Q: The target is a GAF and ANTAR domain-containing protein from Actinomycetota, possibly a single domain of it: MTSRQDPARTPSDKRRSLESSEGPGLGREELLTRTFVDLADTLVDDYDVIDSLELLGHRCVDILGIEEAGVVLDDQRGQLEVLGSSSQRMRMVQLLELEVEEGPCLDSFRSGAPVRADELEATKQRWPRFGPSALEAGFRSVYALPMRLRGECIGALNLFANRPGALVRSDEVPAQALADVATIGILQRRFLHEHQVLTEQLQTALDTRIVIEQAKGMVAEQAKTEIDGAFELIRSYARDNNIALASVARKVVEGRLDAAALRRRRDGSAR

The starting design is an 80-residue minibinder: GIILDQTTEIQKKIFTIKIYKLDDEGNYLLEVTGDGFEPYREEYLLDPEWSDFEVILKLMGTAISLIIPFLFQEKLKRHQ

Predicted complex (target, then binder):
């Protein structure tokens, strides 16, 4: 069961848990180290990855002293999606960037490098459509950090502030480290999903093979024929009646179809 | 000296992350241990102008990046 991006449900729970569980003196360092742990914990769980990325966005706001943060990810089909946003304002600006196909997030994703704009008013030539819209939303500075590993870029962590120069260069170190942890978690989650799907497909094929081999043995005994001849009876029946080979085999194993029934004249040729 | 010595629980497994500042030239040691986790001990050369805080954040991120694949491997073993 995955949560939608309902701010009251996901961000409130995570923020309340952080606020209620901290002791006196929980400084910026401890909040950051706890954020790494929390991010690892949620990315490995069976929770919706969107919840993990919203946690990341809210922690970036709290830790870095900026106004909004969000994540855009490649959907593995060449399209970018807004998956984590610290607020509706952030989500709307991210969606606008994707709609007009220009902006700091796209530049970072395409280049695989950090993109920094300490003053959005100075970016008219760079982002003639995105810049004015971000300024109208109240943002004055923007930073996009690539989410990449070993040359594969899967998205960008986007940081927006209401004042110029809000993210000093030394704060980029923790921000990039958070982006790197999220990237690892997402890539490992994608690997696990593919592995589980492949494992389930292989198990299904093995189960089908077992049923077919059992049916071949039973028909061979019933008809006093070799295994290959028994298989041809099963296969011909399945083809002539337009049903799956495994379904015929299962009926044989269950005693609902025998060798005599398989040999009956087929009338499926007109179909 | 030691600049981080943290024991934490992730996915019901206990990990200990230690960071040692070896000199003032940017040399650090990262040590990560945990239940079933192959002990990790590597030296890092980082910007000597970084504060201890910046180093801790970088190497903590590195430690967590090592732990995540292990946790996924452990999860995968449960499905086998």
């Amino acid at each position: 069961m995955t949560s939608r991006q309902d701010p009251a449900r996901t961000p409130s729970d995570k923020r309340r848990s952080l606020e209620s569980s901290e002791g006196p003196g929980l400084g910026r360092e401890e909040l950051l180290t706890r954020t790494f742990v929390d991010l690892a914990d949620t990315l490995v769980d069976d929770y919706d990855v969107i919840d993990s990325l919203e946690l990341l966005g809210h922690r970036c706001v709290d830790i870095l002293g900026i106004e909004e943060a969000g994540v855009v990810l490649d959907d593995q089909r060449g399209q970018l999606e807004v998956l984590g946003s610290s607020s509706q304002r952030m989500r709307m600006v991210q969606l606008l960037e994707l709609e007009v196909e220009e902006g700091p997030c796209l530049d970072s994703f395409r280049s695989g490098a950090p993109v920094r704009a300490d003053e959005l008013e100075a970016t008219k030539q760079r982002w003639p459509r995105f810049g004015p819209s971000a300024l109208e939303a109240g943002f004055r500075s923007v930073y996009a950090l690539p989410m990449r590993l070993r040359g594969e870029c899967i998205g960008a962590l986007n940081l927006f502030a209401n004042r110029p120069g809000a993210l000093v260069r030394s704060d980029e170190v923790p921000a990039q480290a958070l982006a790197d942890v999220a990237t690892i978690g997402i890539l490992q989650r994608r690997f696990l999903h593919e592995h589980q799907v492949l494992t389930e497909q292989l198990q299904t094929a093995l189960d089908t093979r077992i049923v077919i081999e059992q049916a071949k043995g039973m028909v061979a005994e019933q008809a006093k024929t070799e295994i290959d001849g028994a298989f041809e009876l099963i296969r011909s029946y399945a083809r002539d009646n337009n049903i799956a080979l495994a379904s015929v085999a299962r009926k044989v194993v269950e005693g609902r179809l025998d060798a005599a029934a398989l040999r009956r004249r087929r009338d499926g040729s007109a179909r | 000296g030691i600049i981080l010595d943290q024991t934490t629980e992730i996915q019901k497994k206990i990990f200990t992350i230690k960071i040692y500042k070896l000199d003032d030239e940017g040399n650090y040691l990262l040590e990560v241990t945990g239940d079933g986790f192959e002990p990790y001990r590597e030296e890092y050369l980082l910007d000597p102008e970084w504060s201890d805080f910046e180093v801790i954040l970088k190497l903590m991120g590195t430690a967590i990046s090592l732990i995540i694949p292990f946790l996924f491997q452990e999860k995968l073993k449960r499905h086998q």

How does it sit?

A: Its helix lies along a largely nonpolar face of the target's helices, from Phe53 beside target Leu32 to Leu76 beside target Leu192. Alongside, binder strand residues Thr8 and Ile10 cover target Val37, and Gln11, in the following loop, hydrogen-bonds to target Asp41. All structures and binding changes here are computed, with no measurement to confirm them.

Q: What does Leu57Val do in the binder's helix?

A: Predicted affinity rises sharply, and this mutant becomes the baseline. Leucine touches target Leu32 and Pro174. Valine keeps both and adds Val173, which binder Trp50 lets go. A shorter side chain may allow the helix to settle more comfortably here.

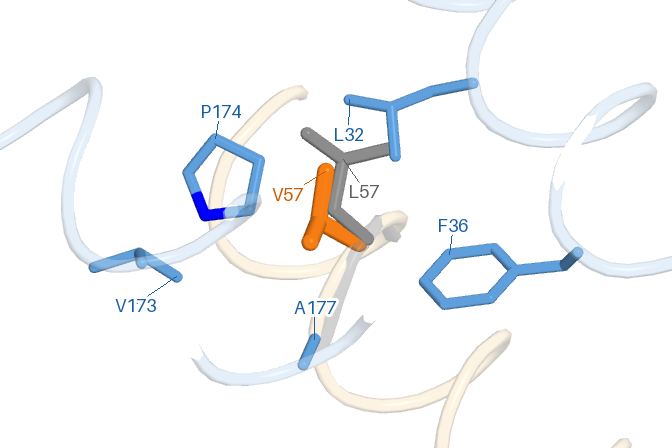
Leu57Val is shown with the old side chain gray, the new one orange, and target residues including Leu32, Val173 and Pro174 blue. Only one of the repeated predictions is pictured each time, with dashes for its possible hydrogen bonds; the text goes by what most predictions agree on, which may be fewer bonds.

Q: And the same swap farther along the helix, Leu76Val?

A: It is predicted to be tolerated, with no real gain, so Leu76 stays. Either residue rests against target Leu192, which suggests that this contact does not need leucine's extra length.

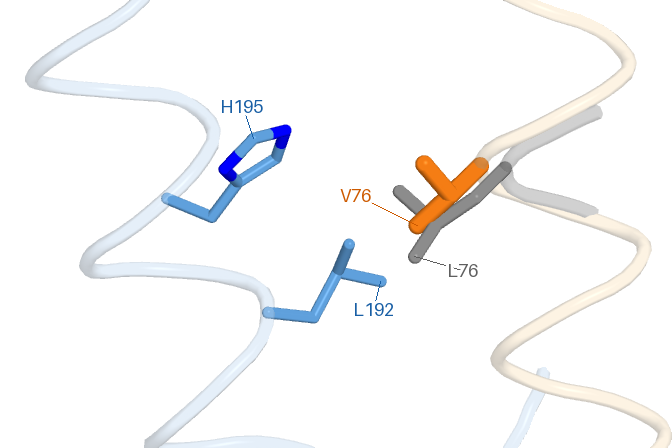
Leu76Val appears beside target Leu192 and His195.

Q: What about Phe53Tyr, early in the helix?

A: Predicted affinity falls steeply, and the baseline keeps Phe53. Its ring lies against target Arg28, Glu29 and Leu32. The mutant cannot be placed reliably on the target, so its contacts are unknown. Possibly the added hydroxyl lacks room or a hydrogen-bond partner.

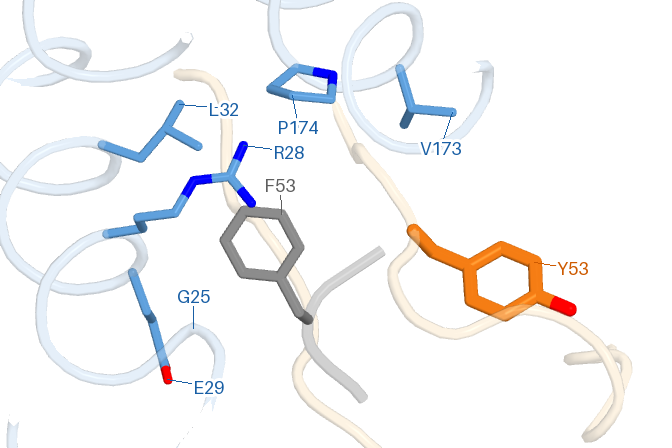
Phe53Tyr is overlaid on the baseline's pose, near target Arg28, Glu29 and Leu32.

Q: How does Lys75Leu fare?

A: This swap is predicted to be severely damaging and is dropped. From the binder's helix, lysine forms a salt bridge with target Asp46 and a hydrogen bond to the backbone of Val44. No dependable arrangement emerges for the mutant, but a leucine side chain can make neither interaction, which probably explains the loss.

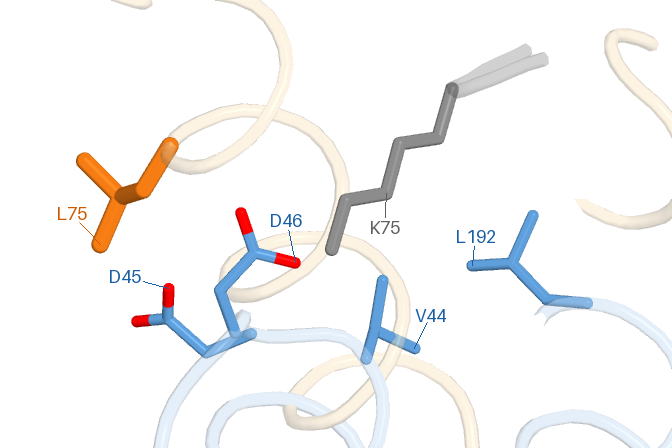
Lys75Leu is superimposed on the baseline's pose, with target Val44, Asp45, Asp46 and Leu192.

Q: What happens with Met60Phe?

A: Predicted affinity rises, and Phe60 joins Val57 in the baseline. Methionine at this helix position meets target Thr33 and Phe36, while phenylalanine also reaches Val37. The broad, rigid ring seems to cover this mostly nonpolar patch more fully.

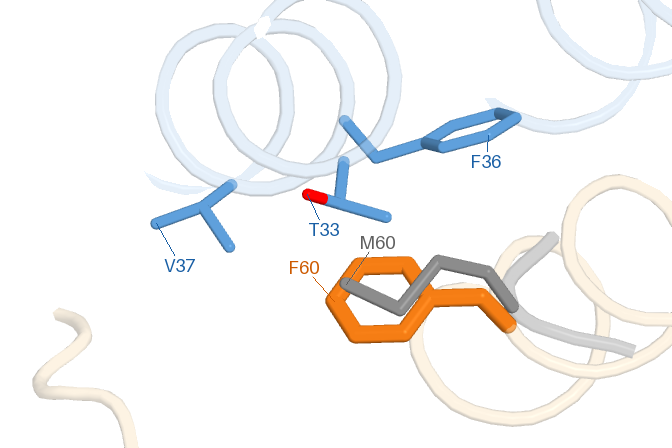
Met60Phe faces target Thr33, Phe36 and Val37.

Q: And Ile64Leu, one turn along?

A: It is predicted to be damaging, so Ile64 remains. Both isomers touch target Phe36 and Val181, and the contacts do not explain the difference. Isoleucine's branching nearer the backbone may simply fit better.

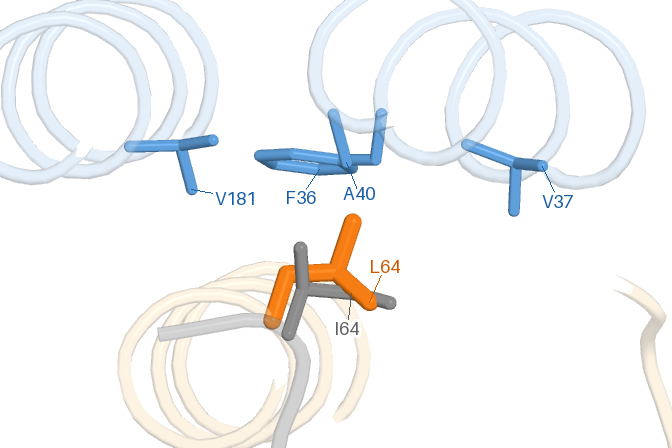
Ile64Leu is drawn among target Phe36, Val37, Ala40 and Val181.

Q: What does Phe72Tyr do?

A: Predicted affinity falls, and the swap is left out. Tyrosine preserves this helix position's contacts with target Val44, Gln188, Arg189 and Leu192, and adds a hydrogen bond to the backbone of Leu43. That bond may not repay the cost of taking the hydroxyl out of water.

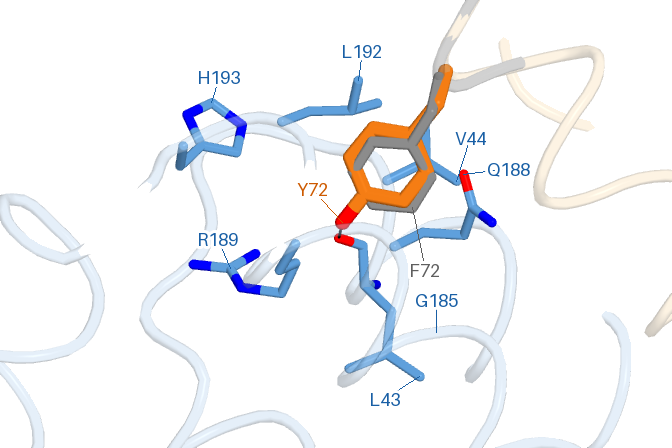
Phe72Tyr is shown with target Leu43, Val44, Gln188, Arg189 and Leu192.

Q: How about Phe72Trp?

A: This too is predicted to be damaging, and Phe72 stays. Tryptophan meets the same target residues as phenylalanine, so its bulk brings no new partner. Together, the two mutants suggest a site suited to a plain ring, without extra size or polarity.

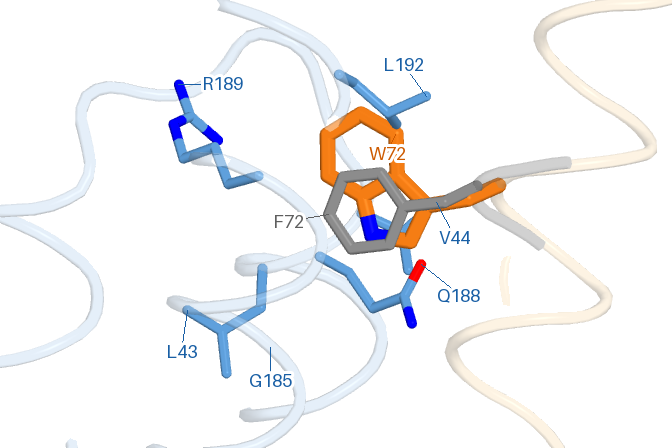
Phe72Trp sits among target Val44, Gln188, Arg189 and Leu192.

Q: What comes of pairing Val57Ala with Pro69Glu?

A: The pair is predicted to be strongly advantageous, and both enter the baseline. Val57 by now touches target Phe36, Val173 and Pro174, whereas alanine retains only Pro174. Pro69 leans on target Ile184 and Gln188, which glutamate merely grazes. Elsewhere, binder Gln6 gains a hydrogen bond to target Thr33, binder Phe53 reaches target Pro174, and binder Ile64 trades target Val181 for Val37.

These shifts suggest that the binder reseats a little. Alanine favors helices more than valine does, and replacing proline restores a backbone hydrogen-bond donor. Either swap could help, and neither can be credited alone.

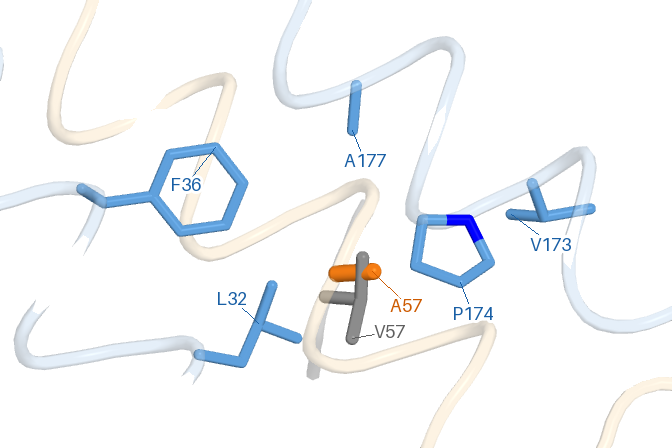
Val57Ala is pictured with target Leu32, Phe36, Val173 and Pro174.

Q: What about Phe60Gln?

A: Predicted affinity falls a long way, so Phe60 is retained. Its ring spans target Thr33, Phe36 and Val37, while the mutant has no trustworthy placement. Glutamine is about as long as the earlier methionine but ends in a polar amide, which probably suits this greasy patch poorly.

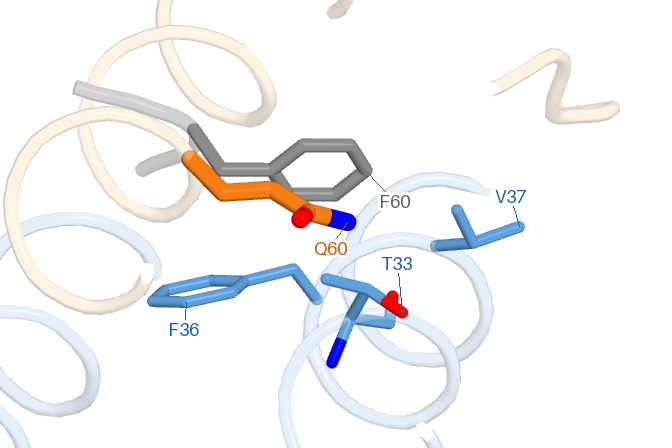
Phe60Gln is laid over the baseline's pose, beside target Thr33, Phe36 and Val37.

Q: On the binder's strand, what does Thr8Phe do?

A: Predicted affinity holds about level, and Thr8 stays. Both side chains touch target Val37. Binder Gln6 picks up packing against target Thr33, and binder Ile64 regains target Val181, with no evident benefit.

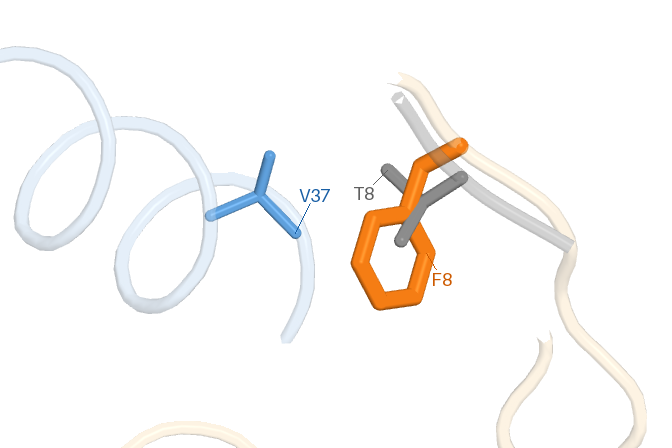
Thr8Phe lies next to target Val37.

Q: And Trp50Val together with Ile68Phe?

A: The combination is predicted to be damaging, and neither swap is kept. Trp50, in a binder loop, is back against target Val173 in this baseline, but valine finds no lasting partner. In the helix, Ile68 meets target Ala40 and Val44, and phenylalanine adds Leu43, Val181, Ile184 and Gly185. Binder Lys58 also reaches target Val173. Losing the tryptophan may hurt, or the new ring may crowd its site, but this mutant cannot separate those effects.

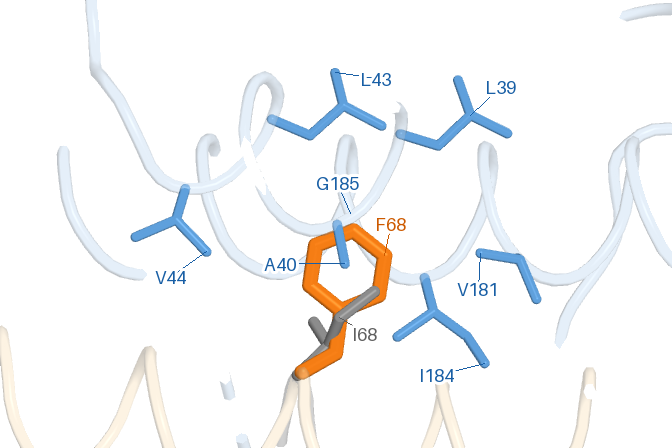
Ile68Phe is shown amid target Ala40, Leu43, Val44, Val181, Ile184 and Gly185.

Q: How does His79Gln fare, at the helix's tip?

A: It is predicted to be tolerated but no better, leaving the baseline unchanged. Histidine hydrogen-bonds to target Gln196. Glutamine still touches that residue but bonds to target His195, so one polar interaction apparently substitutes for another.

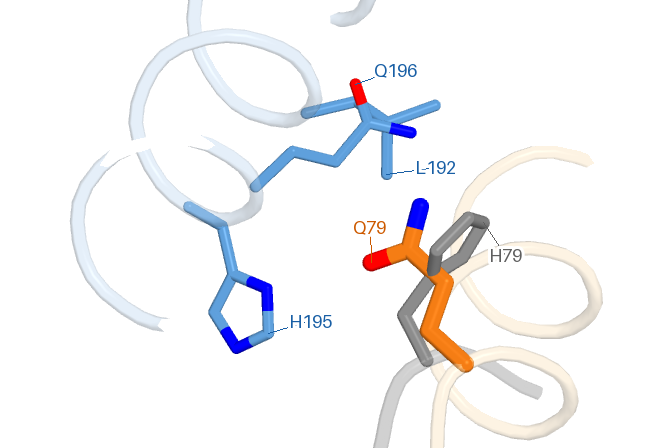
His79Gln appears with target Leu192, His195 and Gln196.

Q: What does Glu54Thr do?

A: Predicted affinity is essentially unchanged, and Glu54 stays. Near the start of the helix, glutamate touches target Ser170 and Val173. Threonine keeps only Val173, while binder Ile64 regains target Val181. The Ser170 contact seems dispensable.

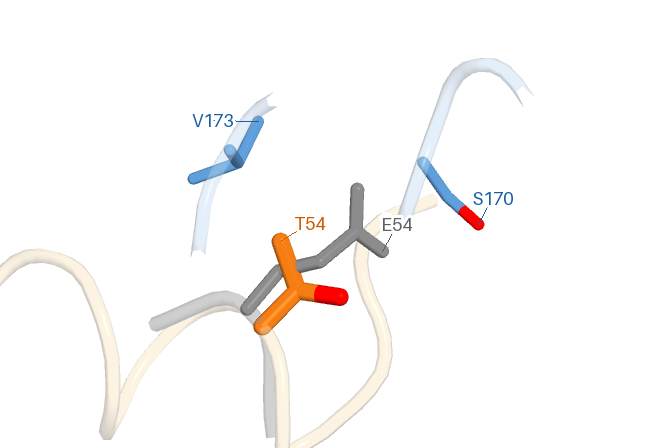
Glu54Thr is drawn beside target Ser170 and Val173.

Q: Which design comes out best overall?

A: The one carrying Leu57Ala, Met60Phe and Pro69Glu relative to the start. Its predicted affinity is far higher, and its interface is modelled with confidence. Its sequence is: GIILDQTTEIQKKIFTIKIYKLDDEGNYLLEVTGDGFEPYREEYLLDPEWSDFEVIAKLFGTAISLIIEFLFQEKLKRHQ

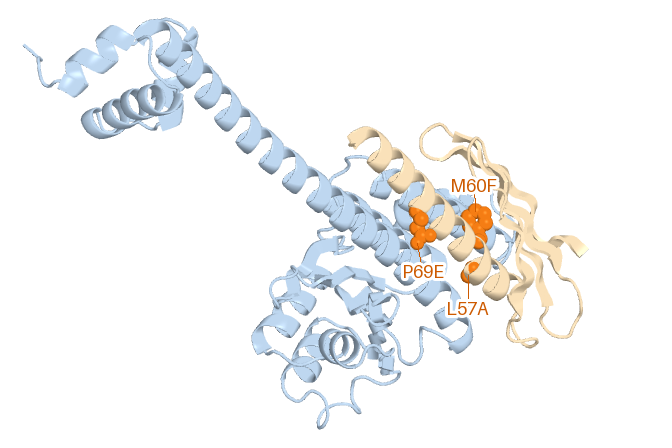
The whole final complex shows the target pale blue, the binder pale orange, and side chains that differ from the start as orange spheres.

Q: So what does this target want from a binder?

A: The predictions favor a nonpolar helix face with a charged anchor. That means binder Phe53 against target Leu32, Phe60 and Ile64 over target Phe36 and Val37, Phe72 between target Val44 and Leu192, and Lys75 paired with target Asp46. They also favor a small residue at binder position 57, with alanine doing best in the company of Glu69. Binder positions 8, 54, 76 and 79 each tolerate the alternative tried.

The predicted liabilities in the binder are added polarity at 53 or 60, a larger or more polar ring at 72, leucine at 64 or 75, and Val50 combined with Phe68. Fit appears to matter more than extra contacts.